# Reshaping a nanobody interface against a bacterial DUF86 protein

The starting design was a nanobody modelled against several helices and an adjoining loop of a bacterial DUF86 domain-containing protein. All structures and binding effects described here were computed, not measured.

Target sequence: MQPEERDPAYLWDMLIVARSVVEFTHDITRDAFLSDNRDAEIIRLAVERKLEILGEAARRVSPHFRETHPEIPRAQIIGLRNLISHEYDRVDHERIYAIAREEAPQLIALLEPLIPPLPPTEDD

Starting nanobody: EVQLVESGGGLVQPGRSLTLSCAASGFTVRAANMGWYRQAPGKQRELVAAINVVSTNYADSVKGRFTISRDNAKNSIYLQMNSLRPEDTALYYCAAKPLFSEDIYWGQGTQVTVSS

Backbone model:
């Protein structure tokens, strides 16, 4: 199997995960997300895990996809794990909330036209 | 290597129009948070208009008079400024924050002067 033949699966993973991040944060305000309580902690951990999965899927897309779709910010998505690193127990939850509320919806809009269903319905 | 180059500024009479352009290189404007900011002498830089993948946003002072737009083929954004007023006089900057980037990039600015 050619590497680019697996790209649709990785793009689907990215899309599904980005949608989850938006859904998990749809009804929580910034201040509530940042608050020091159990419900907020659960949501933050779920979003952080989803962003790790998003970065892994982005890492796996082929060089061919990267070259033909420079509008997808692959390197930046892969680097999201650096925002959620526990090396020094530093997690920028405000930045994670902004990613979830402001940037994930934009990524969804960029990905949807690139991901054909079976059979494809949004072909270039 | 990211560059933003503004153009289209000038001296105009009140009530007239101008179109500003911002040509981008080193990233795709389609996948960026972009905007126009302005700074009048002695004042803080303020947001005028913003555009991203899904939406646009305007400062209250320019709503209905200014329009931001994007041309993906030319990798550029524009600001159409109608019904210009003396208080619109400022140095206008293009700014970009590519999606998921930590960095904001700025152009050098283009001067707009609205005077009789």
């Amino acid at each position: 199997m050619q590497p680019e033949e697996r790209d649709p699966a990785y793009l689907w993973d990215m899309l599904i995960v980005a949608r989850s991040v938006v859904e998990f944060t749809h009804d929580i305000t910034r201040d509530a997300f940042l608050s020091d309580n159990r419900d907020a902690e659960i949501i933050r951990l779920a979003v952080e895990r989803k962003l790790e999965i998003l970065g892994e899927a982005a890492r796996r897309v082929s060089p061919h996809f990267r070259e033909t779709h420079p509008e997808i910010p692959r390197a930046q998505i892969i680097g999201l794990r650096n925002l959620i690193s526990h090396e020094y127990d530093r997690v920028d939850h405000e930045r994670i909330y902004a990613i979830a509320r402001e940037e994930a919806p934009q990524l969804i809009a960029l990905l949807e036209p690139l991901i054909p269903p079976l059979p494809p319905t949004e072909d270039d | 290597e990211v560059q933003l180059v503004e153009s289209g500024g000038g001296l105009v009479q009140p009530g007239r129009s101008l179109t500003l352009s911002c040509a981008a290189s080193g990233f795709t404007v389609r996948a960026a948070n972009m905007g126009w900011y302005r700074q009048a002498p002695g004042k803080q830089r303020e947001l005028v208009a913003a555009i991203n993948v899904v939406s646009t946003n305007y400062a209250d002072s320019v709503k209905g008079r200014f329009t931001i737009s994007r041309d993906n083929a030319k990798n550029s954004i524009y600001l159409q400024m109608n019904s210009l007023r003396p208080e619109d006089t400022a140095l206008y900057y293009c700014a970009a924050k590519p999606l998921f980037s930590e960095d904001i990039y700025w152009g050098q600015g283009t001067q707009v002067t609205v005077s009789s």

Residues are numbered sequentially along each chain, not by an antibody scheme. The nanobody's CDR1 laid T28, R30 and A31 against target E71, while its N33 and the CDR2 residues N52, V53 and V54 gathered around target Q106. From CDR3, L99 and F100 met a largely hydrophobic patch, and K97 and E102 sat by target R95.

## Trial 1: T28F+N52E+V54M+K97E

Binder T28 had touched target E71, N52 and V54 had rested on target Q106, and K97 had been close to the like charge of target R95. Replacing them together was predicted to weaken binding greatly, so the start remained the working design. The variant could not be placed reliably on the target, and no single substitution could be blamed.

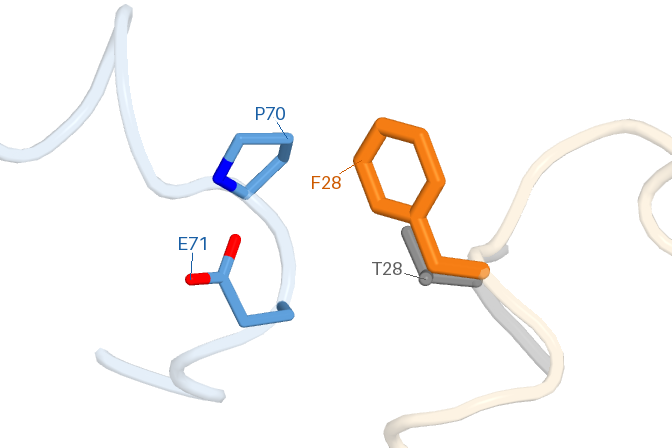
T28F is laid onto the earlier pose near target P70 and E71, with the old side chain gray, the new one orange and target residues blue. Throughout, dashed lines are the polar contacts of just the one model drawn; the text follows the consensus of the predictions, so the two can differ.

## Trial 2: V53G

V53 in CDR2 leaned against target Q106 and L110 and made a backbone hydrogen bond to Q106. With glycine, computed binding went down, and valine stayed. The hydrogen bond survived, but the side-chain packing vanished, and binder R30 and A31 lost contact with target E71. The lost packing probably outweighed a new backbone hydrogen bond between binder S101 and target R95.

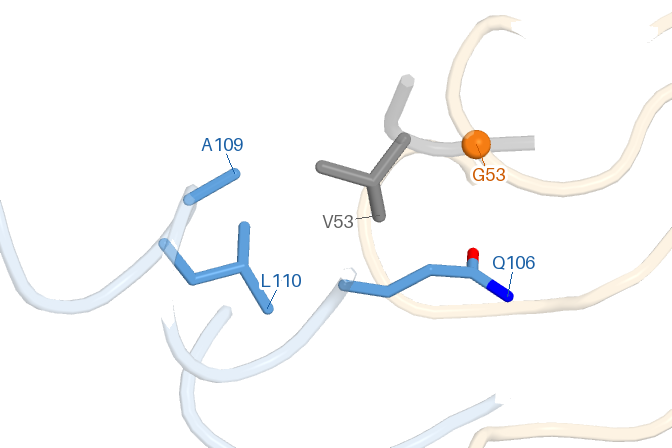
V53G is shown with target Q106, A109 and L110.

## Trial 3: V54I

The neighbouring binder residue, V54, also lay against target Q106. Isoleucine was predicted to strengthen binding and entered the working design. It kept that contact, while binder S101 gained a backbone hydrogen bond to target R95. Isoleucine retains valine's branched shape with one more carbon, so it may have filled the space along the helix better.

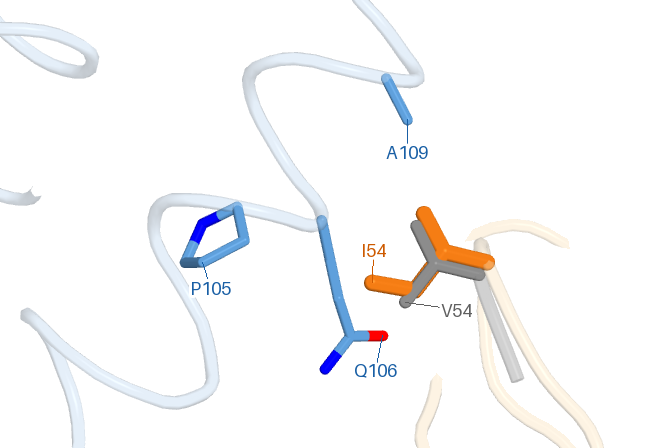
V54I is shown beside target P105, Q106 and A109.

## Trial 4: R30L+A31G+K97R+I104V

In the working design, R30 touched target L110 and A31 touched target E71. Binder K97 formed a salt bridge with target E103 near R95, and binder I104 had no steady contact. The combination was predicted to be neutral and was not kept.

L30 reached target E71 and L110, G31 only grazed them, R97 lacked the salt bridge, and V104 stayed unengaged. Binder V53 lost its hydrogen bond but met target A109. Gains and losses may have cancelled.

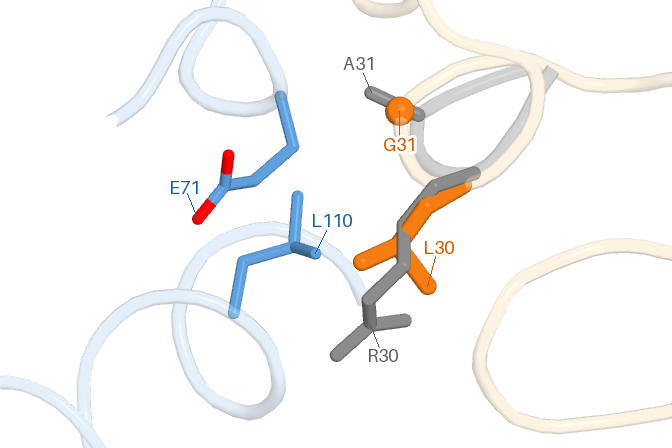
R30L and A31G are shown with target E71 and L110.

## Trial 5: R30L

Here binder R30, which rested on target L110, was replaced on its own. Computed binding fell sharply, and arginine was retained. No dependable pose emerged to explain the drop. Losing a positive charge near target E71 could have mattered, but the same leucine was tolerated in trial 4, so its cost apparently depended on the accompanying substitutions.

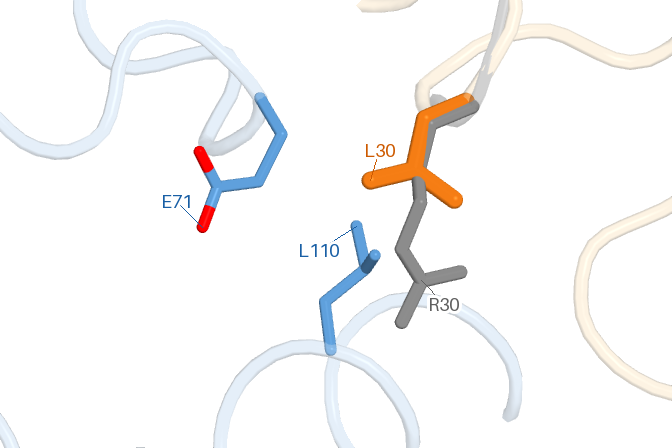
R30L is overlaid on the earlier pose beside target E71 and L110.

## Trial 6: P98I

P98 in CDR3 made no lasting contact with the target. The change to isoleucine was predicted to be beneficial and was carried forward. I98 settled against target Q76, and binder E102 added packing to its salt bridge with target R95. The added contact surface is a likely reason, although removing proline's backbone constraint may also have helped the loop fit.

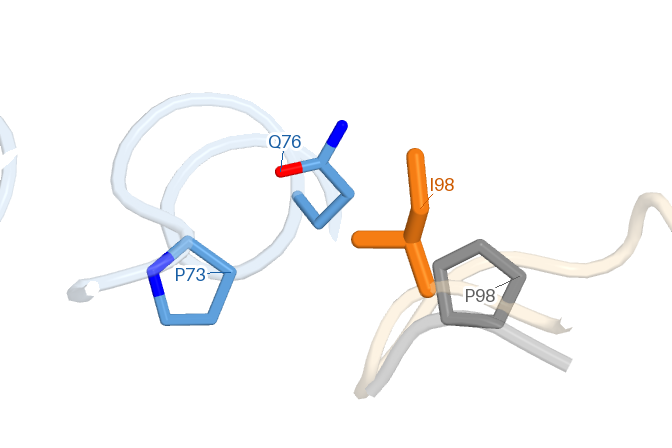
P98I is shown with target P73 and Q76.

## Trial 7: R30K

Binder R30, still against target L110, was exchanged for lysine. Computed binding was essentially unchanged, so the working design kept arginine. K30 touched both E71 and L110 of the target, and binder K97 formed a salt bridge with target E103. Either long, positive side chain seemed to suit this spot between an acidic residue and a hydrophobic one.

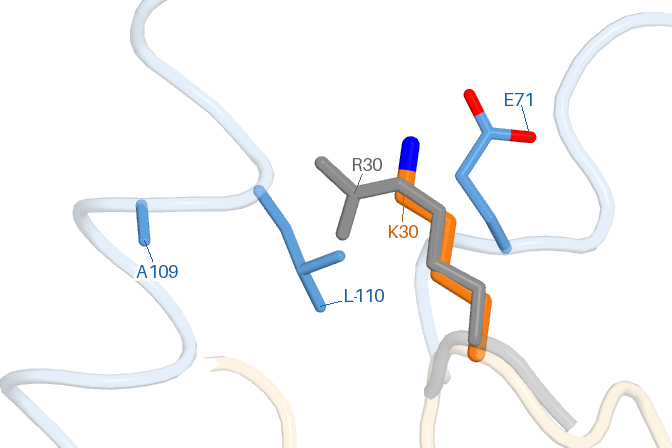
R30K is shown near target E71, A109 and L110.

## Trial 8: A31N+V53L+F100T+E102D

Binder A31 had contacted target E71, V53 had met target Q106 and L110, and E102 had paired with target R95. Binder F100 had been nestled among target P73, Q76, I77, L80, I99, E103 and L107. The set was predicted to be strongly deleterious and was dropped. Its binding pose was uncertain. Replacing a well-surrounded aromatic ring with small, polar threonine is a natural suspect, but this trial did not isolate it.

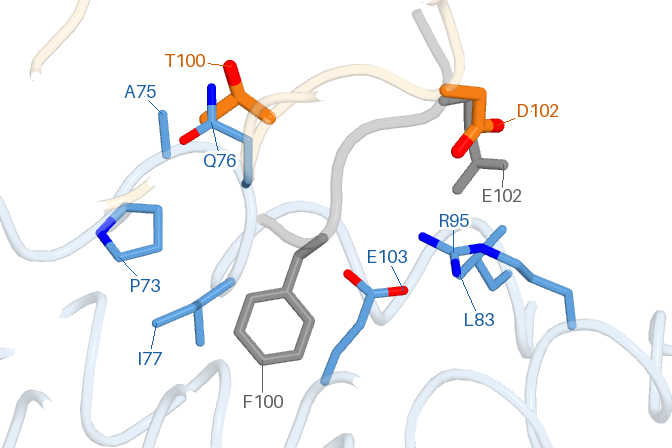
F100T and E102D are laid onto the earlier pose with target P73, A75, Q76, I77, L83, R95 and E103.

## Trial 9: N52F

N52 belonged to the CDR2 cluster around target Q106. Phenylalanine there was predicted to weaken binding substantially and was not adopted. Despite its size, the ring only brushed Q106. Binder I54 lost its contact with that glutamine, and binder L99 came away from target P73. The bulky ring probably disturbed the seating of the loops, which a salt bridge between binder K97 and target E103 did not offset.

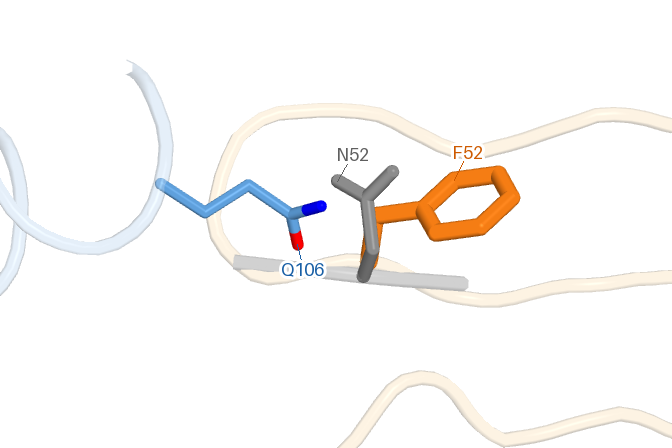
N52F is shown next to target Q106.

## Trial 10: F100L

Binder F100 filled the patch lined by target I77, L80, I99 and L107 and made a backbone hydrogen bond to target E103. Computed binding went down steeply with leucine, so phenylalanine stayed. The variant had no well-defined placement on the target. Because leucine is also nonpolar, hydrophobicity alone appeared insufficient, and the site probably needed the ring's size and flat shape.

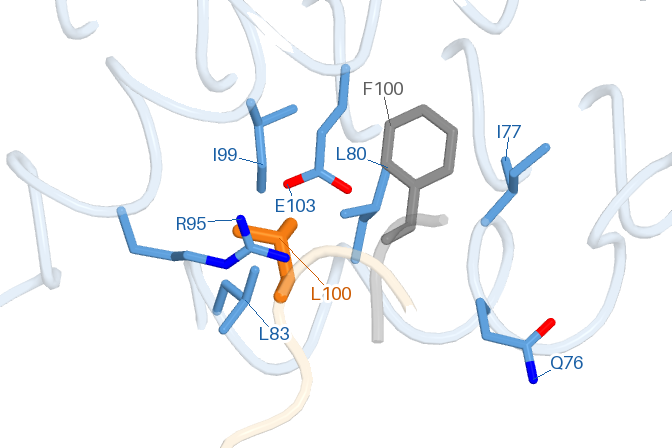
F100L is overlaid on the earlier pose among target Q76, I77, L80, L83, R95, I99 and E103.

## Trial 11: A31G

A31 in CDR1 sat against target E71. Removing its methyl group was predicted to strengthen binding, and G31 joined the working design. Glycine made only glancing contact with target E71 and L110, but binder L99 now reached target L107 and binder K97 formed a salt bridge with target E103. The benefit was plausibly indirect, with a smaller, more flexible residue in CDR1 letting CDR3 seat better.

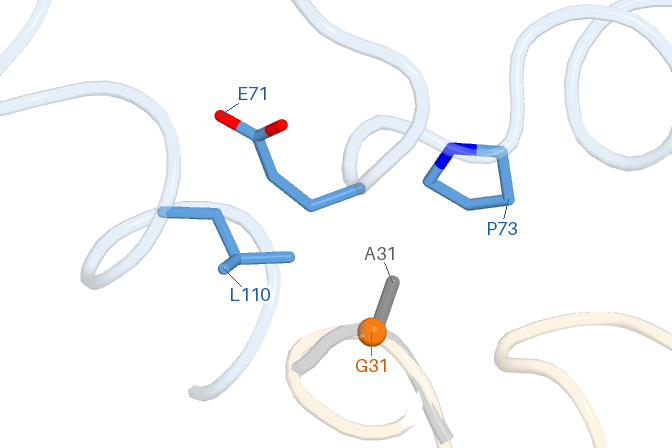
A31G is shown with target E71, P73 and L110.

## Trial 12: K97R+S101G+E102Q+I104D

In CDR3, K97 had a salt bridge to target E103, while S101 and E102 held target R95 through a backbone hydrogen bond and a salt bridge, respectively. Binder I104 had no steady partner. Computed binding went up, and all four substitutions were carried forward.

R97 lay against target R95 despite their like charges, and G101 kept the backbone bond. Q102 only skimmed the target, and D104 made no steady contact. Binder N33 gained a hydrogen bond to target E103. Binder F100 traded target P73 and L80 for target L54 and A104, while binder L99 left target L107. This reseating may have outweighed the lost salt bridges, but no substitution could be credited individually.

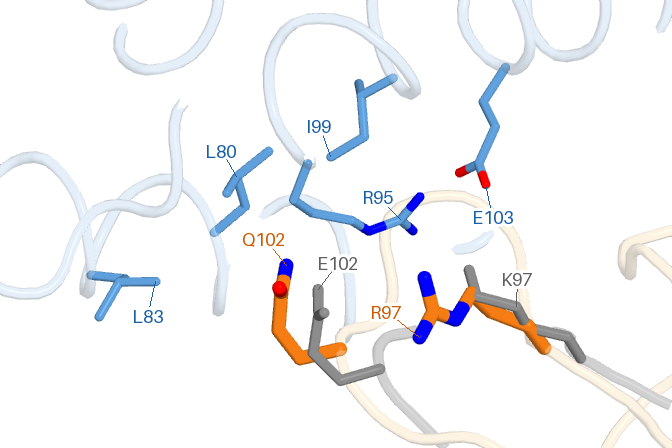
K97R and E102Q are shown with target L80, L83, R95, I99 and E103.

## Trial 13: R97Y

Binder R97 lay alongside target R95. Tyrosine in its place was predicted to be highly deleterious, and arginine remained. Y97 hydrogen-bonded to target R95 and E103, which looked attractive locally. However, binder N33 lost its bond to E103, and binder F100 reverted to its earlier contacts. Tyrosine may have competed for target E103 while removing a positive charge that complemented it.

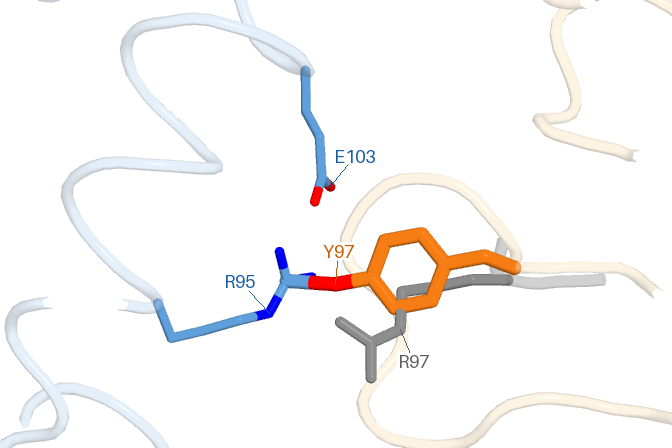
R97Y is shown with target R95 and E103.

## Trial 14: G101Q

Binder G101 engaged target R95 through a backbone hydrogen bond. Glutamine was predicted to weaken binding and was left out. Q101 kept the bond and added contact with target Q76, so the contacts did not explain the result. Possibly this part of the loop accommodated a long side chain less comfortably than glycine.

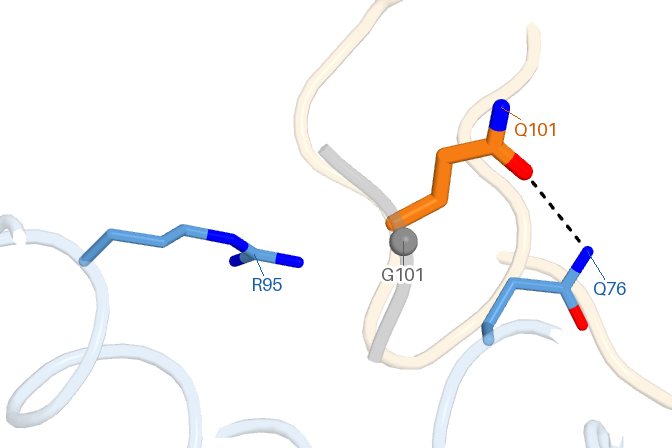
G101Q is shown beside target Q76 and R95.

## Trial 15: N52P

Binder N52 still rested on target Q106. Proline sent computed binding far down, leaving the working design unchanged. P52 hardly reached Q106, and the hydrogen bond between binder N33 and target E103 disappeared. Together with the phenylalanine result, this suggested that small, polar asparagine helped keep the surrounding loops in position.

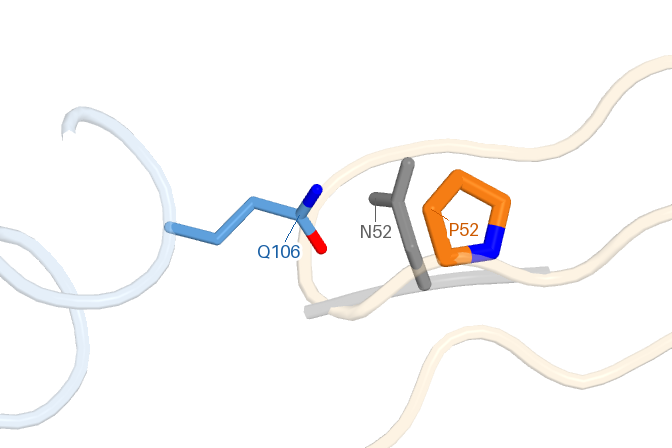
N52P is shown next to target Q106.

## Trial 16: R97K

Binder R97, in contact with target R95, was returned to its original lysine. The reversal was predicted to be neutral, and arginine was kept. K97 lay against R95 in much the same way. Positive charge therefore seemed more important here than which residue supplied it, and K97R alone was unlikely to explain the gain in trial 12.

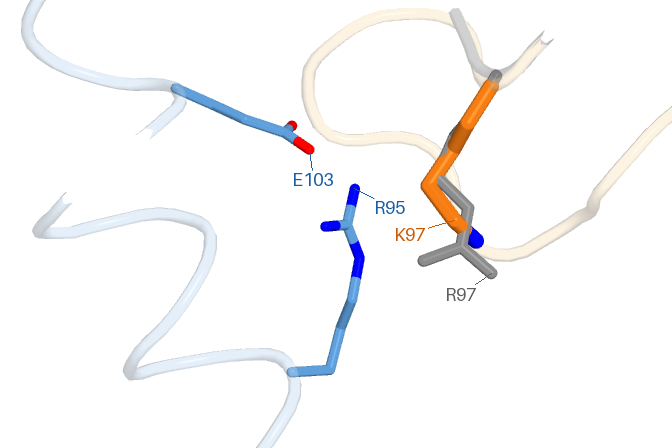
R97K is shown with target R95 and E103.

## Trial 17: L99K

L99 in CDR3 was tucked against target P73, E103 and Q106. Lysine was predicted to weaken binding severely and was discarded. No trustworthy pose was obtained. Although target E103 offered an opposite charge nearby, the position probably needed leucine's branched, nonpolar shape, and partly burying a lysine would carry the cost of stripping away its water.

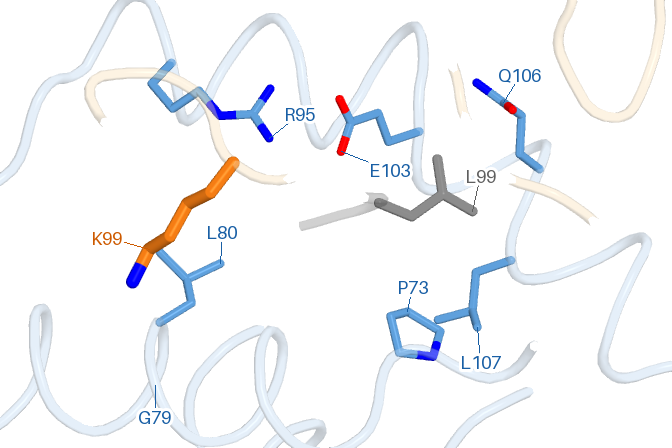
L99K is laid onto the earlier pose with target P73, G79, L80, R95, E103, Q106 and L107.

## Trial 18: R30L+G31A+I98P+Q102E

Binder R30 touched target E71 and L110, which G31 only grazed. Binder I98 rested on target Q76, and Q102 skimmed target L80, R95 and I99. Computed binding dropped by a large margin, and the set was not kept.

L30 preserved arginine's contacts, A31 met target E71 and E102 touched target L83, but P98 lost target Q76. Binder N33 also lost its bond to target E103, and binder F100 slipped back to its older contacts. Undoing the earlier gains at positions 31 and 98 probably contributed, though the individual effects could not be separated.

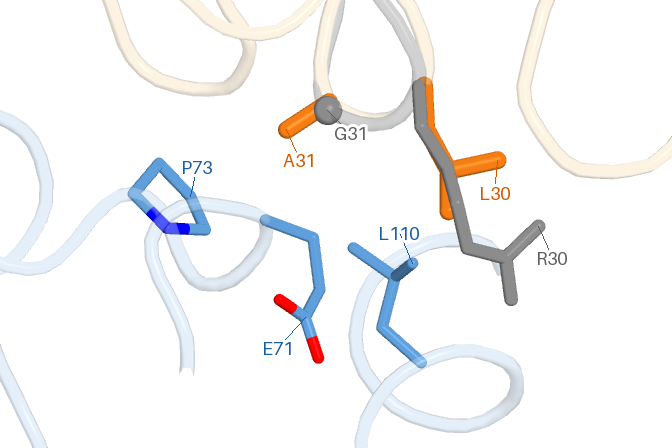
R30L and G31A are shown with target E71, P73 and L110.

## The resulting design

The best design overall came from trial 12 and carried A31G+V54I+K97R+P98I+S101G+E102Q+I104D. It was predicted to bind far more strongly than the starting nanobody, with a confidently modelled interface.

Final nanobody: EVQLVESGGGLVQPGRSLTLSCAASGFTVRGANMGWYRQAPGKQRELVAAINVISTNYADSVKGRFTISRDNAKNSIYLQMNSLRPEDTALYYCAARILFGQDDYWGQGTQVTVSS

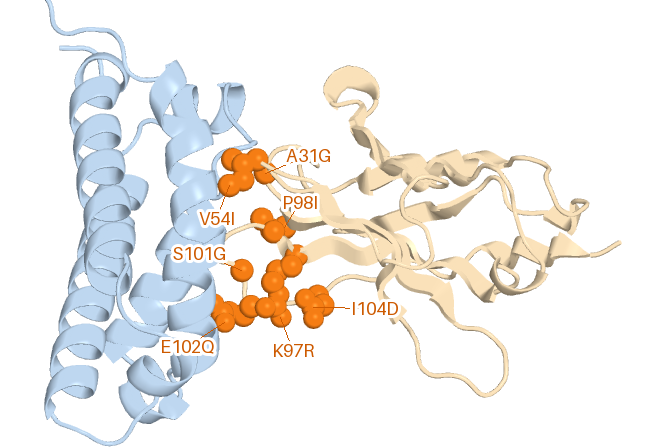
The whole final complex is shown with the target pale blue, the binder pale orange and the side chains that differ from the start as orange spheres.

## What this target wants from a binder

The predictions favored a hydrophobic CDR3 core built on an aromatic anchor. Binder F100 sat among target L54, Q76, I77, I99, E103, A104 and L107. Beside it, binder L99 covered target P73, E103 and Q106, and binder I98 added contact with target Q76. Around that core, the preference was for lysine or arginine at binder position 97 and glycine at 101, with its backbone bond to target R95.

The other main contact area centered on target Q106, where the predictions favored asparagine at binder position 52 and branched, nonpolar residues at 53 and 54. Binder N33, which was never varied, hydrogen-bonded to target E103 and Q106. Near target E71 and L110, a long, positive residue at binder position 30 and glycine at 31 fared best.

The predictions argued against shrinking binder F100 or V53, putting lysine at 99, placing a bulky ring or proline at 52, and using tyrosine at 97 or glutamine at 101. Leucine at 30 was risky and depended on context. Extra local contacts did not guarantee better computed binding, so a substitution is best judged by what it also does to the rest of the interface.